Designing a minibinder for a bacterial TNase-like domain

How can a small helical protein grip a surface that mixes charged side chains with leucines and tyrosines? It must cover the oily groups while leaving the charges with partners or access to water. That is the problem posed by this site on a bacterial TNase-like domain-containing protein.

Target sequence: MKNILFIVLLLPAINCFGEDSFRVVSVHDGDSVTVLTVEKKQIKIRLEGIDAPELKQAFGSRAKEHLSSLIMGKDVTLILKGEDLYNRTLSKILLDGQDVNLTMISDGFAWHYSKYSKDKKFAEAEAEARTKKKGLWKDQDPVAPWDYRSNQKVKK

Starting binder, 85 residues: MLNYEQMKDRIVEIMEEEKGEGDEVQEEGARETIDRHFGNAPPNPEYEAMTVDELEAEVAEQLAAGSSQLGEVVAELLRRAKAAE

Modelled complex:
């Protein structure tokens, strides 16, 4: 049995739990999920480096459904990148060695958040998805989630 | 100038403004995480160059982005608040 540290217990979660698997038990939107540890502890995951459309934004429900189709109910591994103040662990998610964060970009269901991520593979995947009109890139005027959120604040 | 505790209150207020639909802000947990973890992040020259208003806007954006740099912004705000006490 591996010693799994409880990420929620205030230690930086910057290390990969490389030998451990986590079961995906809930997909909240295109960039947020909940997984279970072997001790049945819930960990809220924010997919690092990407930004999916908000649920009420155009393509938001499709991004959620796409992520669910990729990983819901499956055992994944995590590459830990940090934590936030909402008790979420910032991670890349790997399914059978495949980078799920990258797949969401490649399939056109999330944006590379280039302001806060310098991952060149993410940038290249987004450029290709745009060229091939994948997913959300079929829309003639897609709105980035960060612009959508900013516009929602002005409505008040 | 806000003091250290008041700046933590301000950060929690920003969290309430930026939280996703259906999320709840765990105020005591957030304050504890700030004290133990985020408030101790190393200096970042980019954030040292910003005003307090710019740093608060950066907190809001990074909360929404899920950025791993959030601790550096929070620590800069808290260092300034503590220095002003």

Every complex described here is a computer model, and every outcome is a prediction rather than a measurement. Each trial makes substitutions in the template, the best binder so far, and is compared with it.

1. Problem: Do Glu18→Pro, Glu32→Lys and Phe38→Leu push predicted affinity up or down? Solution: Far down, so the template stays. Glu18, in helix 1, gives up its salt bridge to target Lys153, and the neighbouring loop loses hold of target Tyr86 and Lys56. In helix 2, Leu38 lacks the phenylalanine's contacts with target Glu83, Asp84 and Leu85, while position 32 makes no lasting contact either way. Proline may disturb helix 1, but no substitution is isolated.

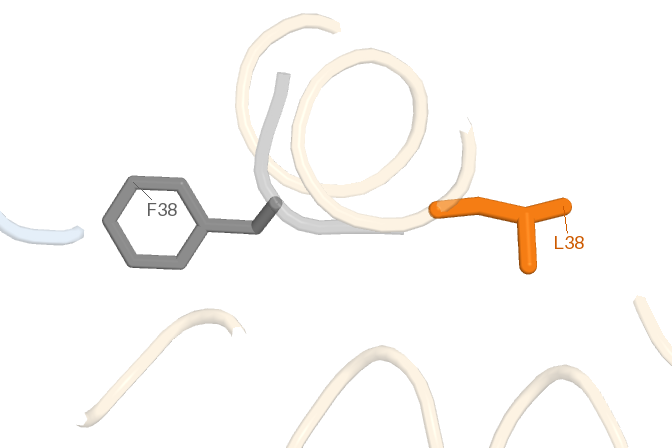
Phe38→Leu, with the old binder overlaid on the new pose, the old side chain gray and the new orange; target residues, blue in close-ups, are too distant to appear. Only one of the repeated predictions is pictured each time, with dashes for its possible hydrogen bonds; the text counts only contacts that most of the models share.

2. Problem: If Lys19→Phe, Gln62→Phe and Gly66→Tyr were made, would modelled binding suffer? Solution: Yes, severely, and the template stands. In the template, loop residue Lys19 lies against target Tyr86, Gln62 in helix 4 meets target Tyr116, and loop residue Gly66 grazes target Arg46 and Leu90. The added rings may crowd the interface, but the variant cannot be placed reliably.

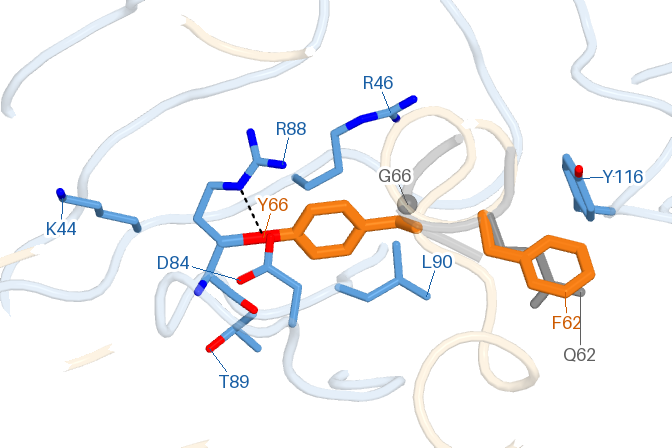
Gly66→Tyr and Gln62→Phe, with target residues including Arg46, Leu90 and Tyr116.

3. Problem: Does Ala64→Pro make the binder stick better in the model? Solution: Yes, predicted binding improves, and this becomes the template. Position 64, in helix 4, still rests against target Arg149 and now hydrogen-bonds through its backbone to target Arg46. Proline's ring restricts the backbone, plausibly holding its carbonyl ready for the arginine.

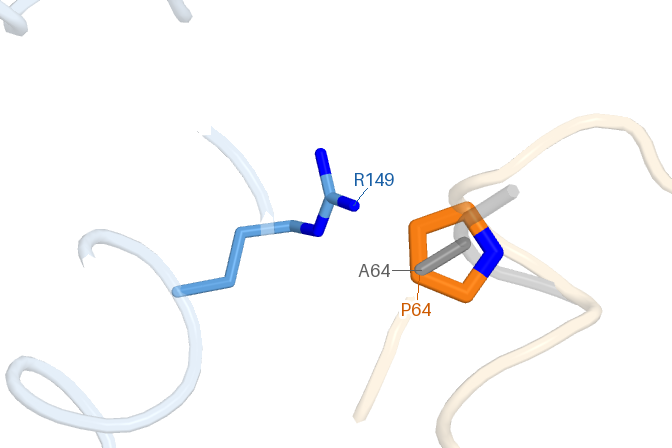
Ala64→Pro with target Arg149.

4. Problem: Do Met15→Gln and Asp23→Gln confer improved recognition of the target? Solution: No, predicted recognition worsens sharply, and neither is carried forward from this trial. Gln15, in helix 1, keeps methionine's contacts with target Leu85 and Tyr86 and adds a hydrogen bond to the Leu85 backbone. Loop position 23 trades a faint contact with target Arg88 for packing against Tyr86. These contacts do not explain the decline.

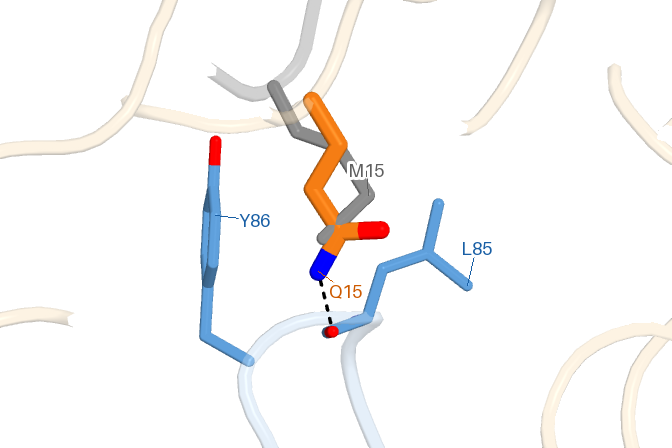
Met15→Gln with target Leu85 and Tyr86.

5. Problem: Which way do Glu21→Phe and Gln69→Asn move computed affinity? Solution: Down, leaving the template in place. Loop residue Glu21 lies near target Lys56, whereas Phe21 leans on target Leu55. Shortening residue 69, in helix 5, leaves only its light touch on target Tyr116, and Phe38 leaves target Glu83. Losing an acid near lysine may contribute, though the substitutions are not separated.

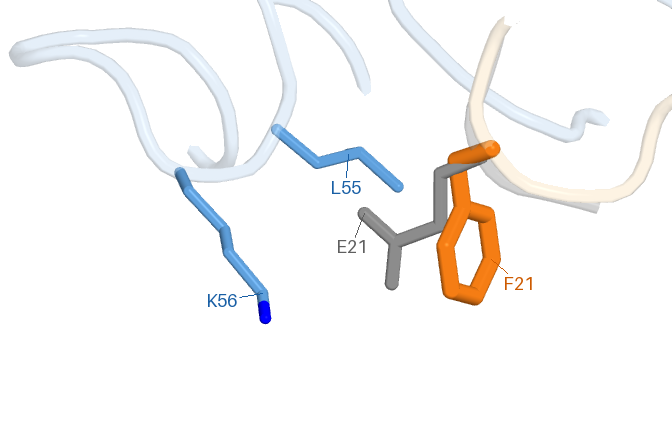
Glu21→Phe with target Leu55 and Lys56.

6. Problem: Would Asp23→Gln with Ile34→Met harm binding? Solution: No, it is predicted to improve, and both enter the template. Gln23 again leaves target Arg88 for Tyr86, whose ring may suit a longer, neutral side chain. Met34, in helix 2, covers target Leu85 as isoleucine does. Leu70 gains target Asp84, while Phe38 leaves Glu83 and Asp84. Neither substitution can claim sole credit.

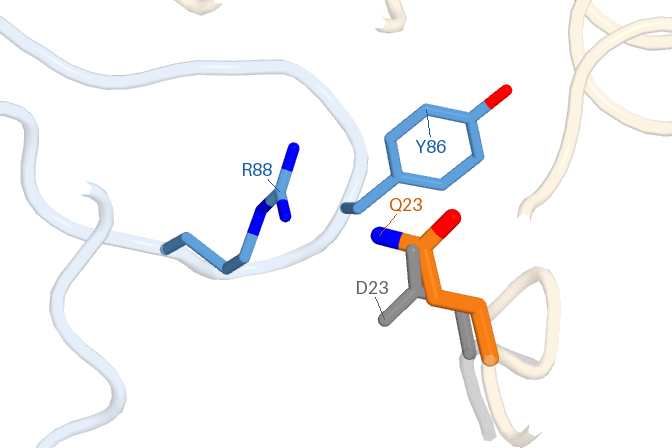
Asp23→Gln with target Tyr86 and Arg88.

7. Problem: Does Leu70→Met give a tighter hold? Solution: No, predicted binding stays roughly where it is, as does the template. This helix 5 position keeps target Leu85 but loses Asp84. Elsewhere, Thr33 and Arg36 engage target Glu83, and Phe38 leaves Leu85. Either hydrophobic side chain seems adequate.

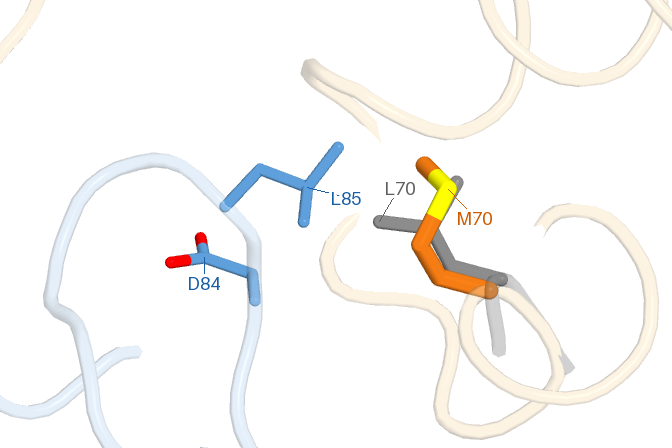
Leu70→Met with target Asp84 and Leu85.

8. Problem: Does Gly66→Leu improve recognition? Solution: No, modelled recognition becomes much worse, and glycine stays. The loop glycine only skims target Arg46, Glu48, Gly49 and Leu90. Leucine presses against Arg46, Asp84 and Leu90, and Glu61 loses its packing with target Lys115. Space is probably tight, or the loop needs glycine's backbone freedom; either fits the tyrosine variant in trial 2.

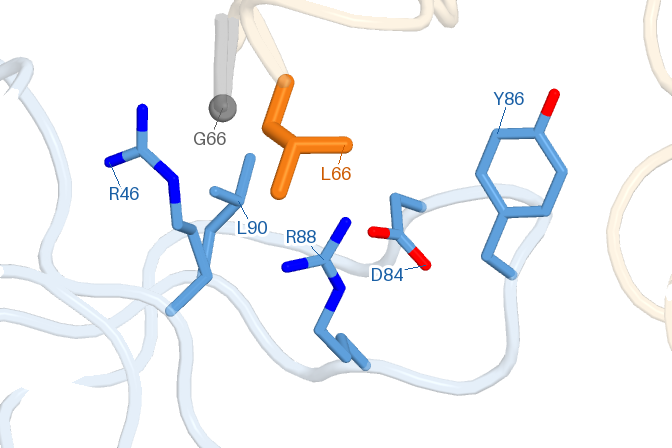
Gly66→Leu with target residues including Arg46, Asp84 and Leu90.

9. Problem: Does Ala65→Leu raise or lower predicted affinity? Solution: Neither, it seems, so alanine remains. In helix 4, leucine preserves the backbone hydrogen bond to target Arg46 and the contacts with Tyr113 and Tyr116, and also reaches target Asp51 and Trp146. However, Ser67 leaves target Tyr116 and Leu70 leaves Leu85, perhaps cancelling the gain.

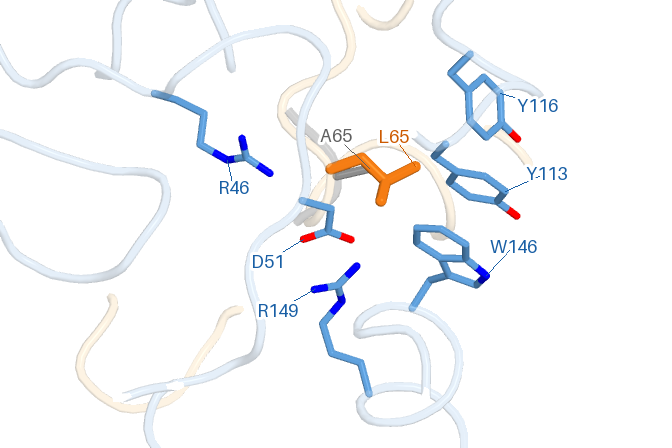
Ala65→Leu with target residues including Asp51, Tyr113, Tyr116 and Trp146.

10. Problem: If Gln62→Phe, Ser67→Thr and Gln69→Pro were made, would binding suffer? Solution: Yes, the predicted loss is large, and the template is kept. Phe62 loses glutamine's contact with target Tyr116, although loop residue Thr67 retains that contact and Pro69 settles against the ring. The binder shifts, breaking hydrogen bonds from Glu58 to Tyr116 and from Pro64 to target Arg46. Phe62 also features in trial 2, making it a suspect, though it is never tested alone.

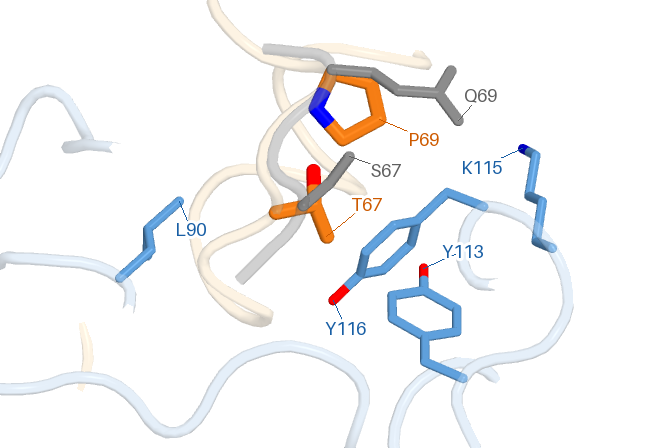
Ser67→Thr and Gln69→Pro with target Leu90, Tyr113, Lys115 and Tyr116.

11. Problem: Do Glu21→Val, Met34→Tyr and Glu61→Tyr make the binder stick better? Solution: No, predicted binding is far worse, and all are discarded. No dependable complex emerges. In the template, Glu21 is near target Lys56, Met34 covers target Leu85, and Glu61, in helix 4, pairs with target Lys115 and hydrogen-bonds to Tyr113 and Tyr116. Tyrosine cannot supply that charge, which is one possible cause.

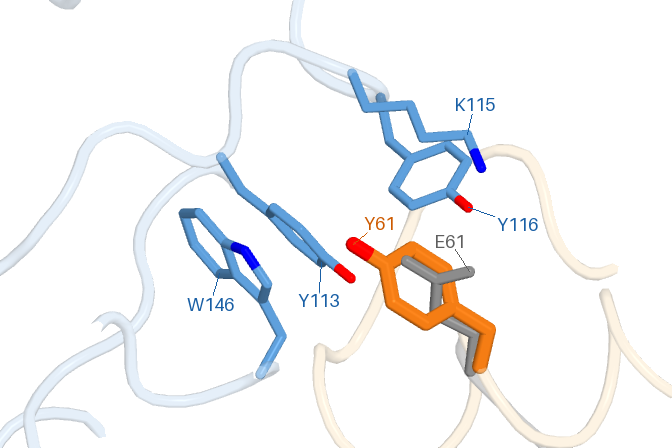
Glu61→Tyr with target Tyr113, Lys115, Tyr116 and Trp146.

12. Problem: Does Met15→Ala confer improved recognition? Solution: No, computed recognition is essentially unaffected, and the template is unchanged. Alanine still meets target Leu85 and Tyr86 and keeps the backbone hydrogen bond to Tyr86. Val25 gains Tyr86 as Leu70 loses Leu85. Bulk seems dispensable here, so the trouble in trial 4 may be glutamine's polar amide in an oily setting.

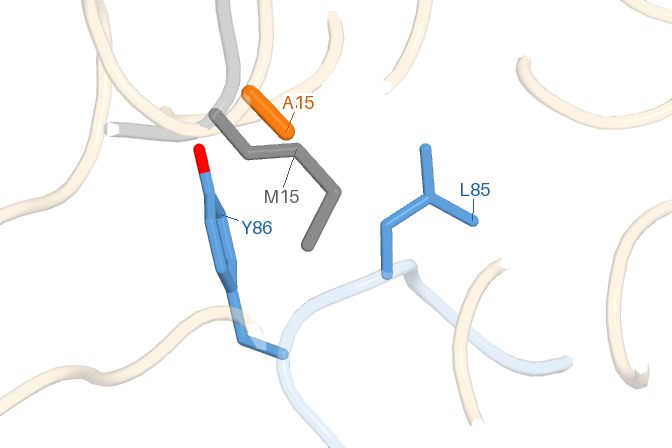
Met15→Ala with target Leu85 and Tyr86.

13. Problem: Do Gln6→Glu, Met15→Ala and Gly20→Ala push predicted affinity up or down? Solution: Up, and all join the template. Position 6, in helix 1, and loop position 20 make no persistent target contact before or after. Ala15 holds target Tyr86 but, like Phe38 and Leu70, leaves Leu85. Val25 gains Tyr86, while Thr33 and Arg36 engage target Glu83. Since Ala15 alone changes little, the others may help indirectly, perhaps by stiffening the loop or adding negative charge toward a basic target.

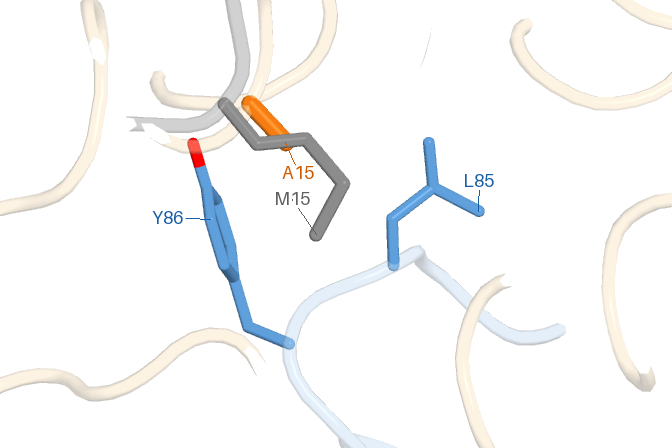
Met15→Ala with target Leu85 and Tyr86.

14. Problem: Would binding suffer with Glu18→Thr? Solution: Yes, it is predicted to weaken, so glutamate stays. Short, neutral threonine hydrogen-bonds to target Tyr86 in place of the salt bridge to target Lys153. Thr33 and Arg36 also release target Glu83, although Phe38 regains Glu83 and Leu85. Together with trial 1, this suggests that the charge pair matters.

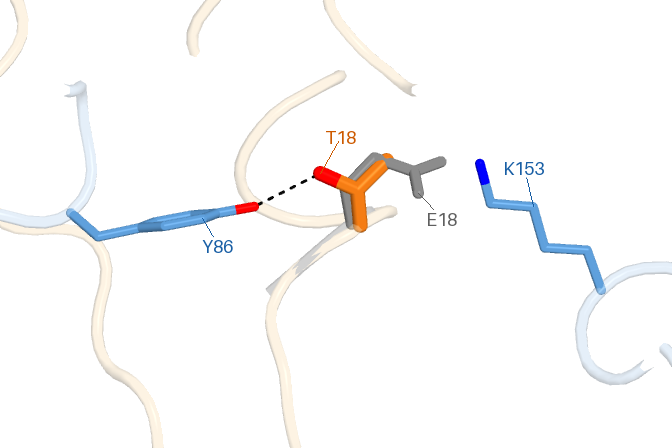
Glu18→Thr with target Tyr86 and Lys153.

15. Problem: Do Glu58→Arg and Glu61→Met give a tighter hold? Solution: No, predicted binding drops steeply, and the template stands. The variant has no trustworthy placement. The original helix 4 glutamates form salt bridges with target Lys115 and hydrogen bonds with Tyr116. Methionine removes a negative charge and arginine reverses one, probably turning attraction into repulsion.

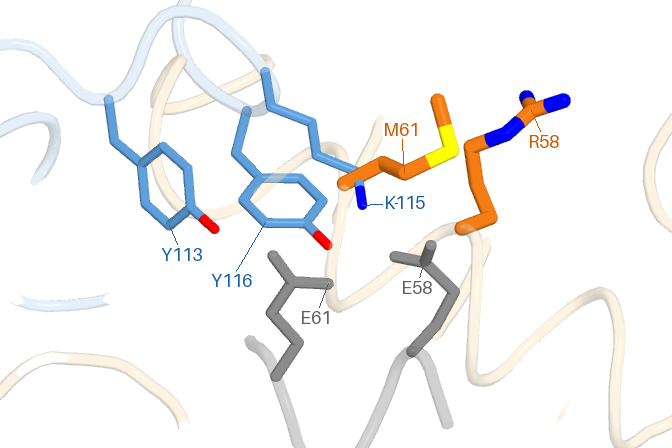
Glu61→Met and Glu58→Arg, overlaid on the earlier design's pose, with target Tyr113, Lys115 and Tyr116.

The best design comes from trial 13 and carries Gln6→Glu, Met15→Ala, Gly20→Ala, Asp23→Gln, Ile34→Met and Ala64→Pro. It is predicted to bind far better than the start, with a confidently modelled interface.

Final sequence: MLNYEEMKDRIVEIAEEEKAEGQEVQEEGARETMDRHFGNAPPNPEYEAMTVDELEAEVAEQLPAGSSQLGEVVAELLRRAKAAE

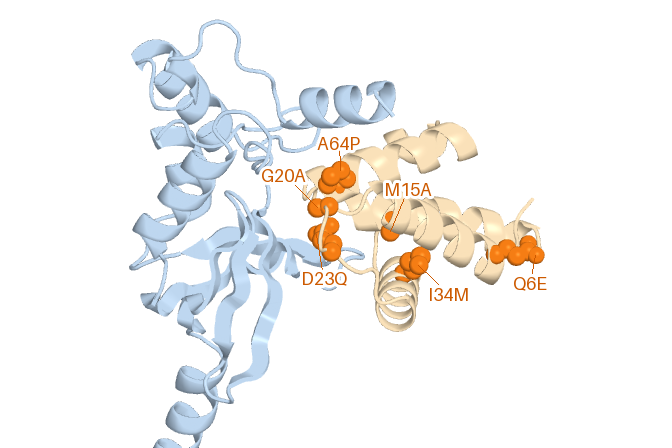
The whole final complex, with the target pale blue, the binder pale orange and side chains that differ from the start as orange spheres.

What does this target want? The predictions favor acids facing its lysines: binder Glu18 for Lys153, Glu58 and Glu61 for Lys115, and, less certainly, Glu21 for Lys56. They favor proline at 64 and glycine at 66, around the backbone that hydrogen-bonds to target Arg46. Target Leu85 and Tyr86 are covered by binder residues including Ala15, Lys19, Gln23, Val25 and Leu63, while target Tyr116 meets polar Gln62, Ser67 and Gln69. Binder positions 15, 65 and 70 tolerate the nonpolar replacements tried. The models argue against removing the interface glutamates or adding bulk at 66 and, more tentatively, against glutamine at 15 or phenylalanine at 62.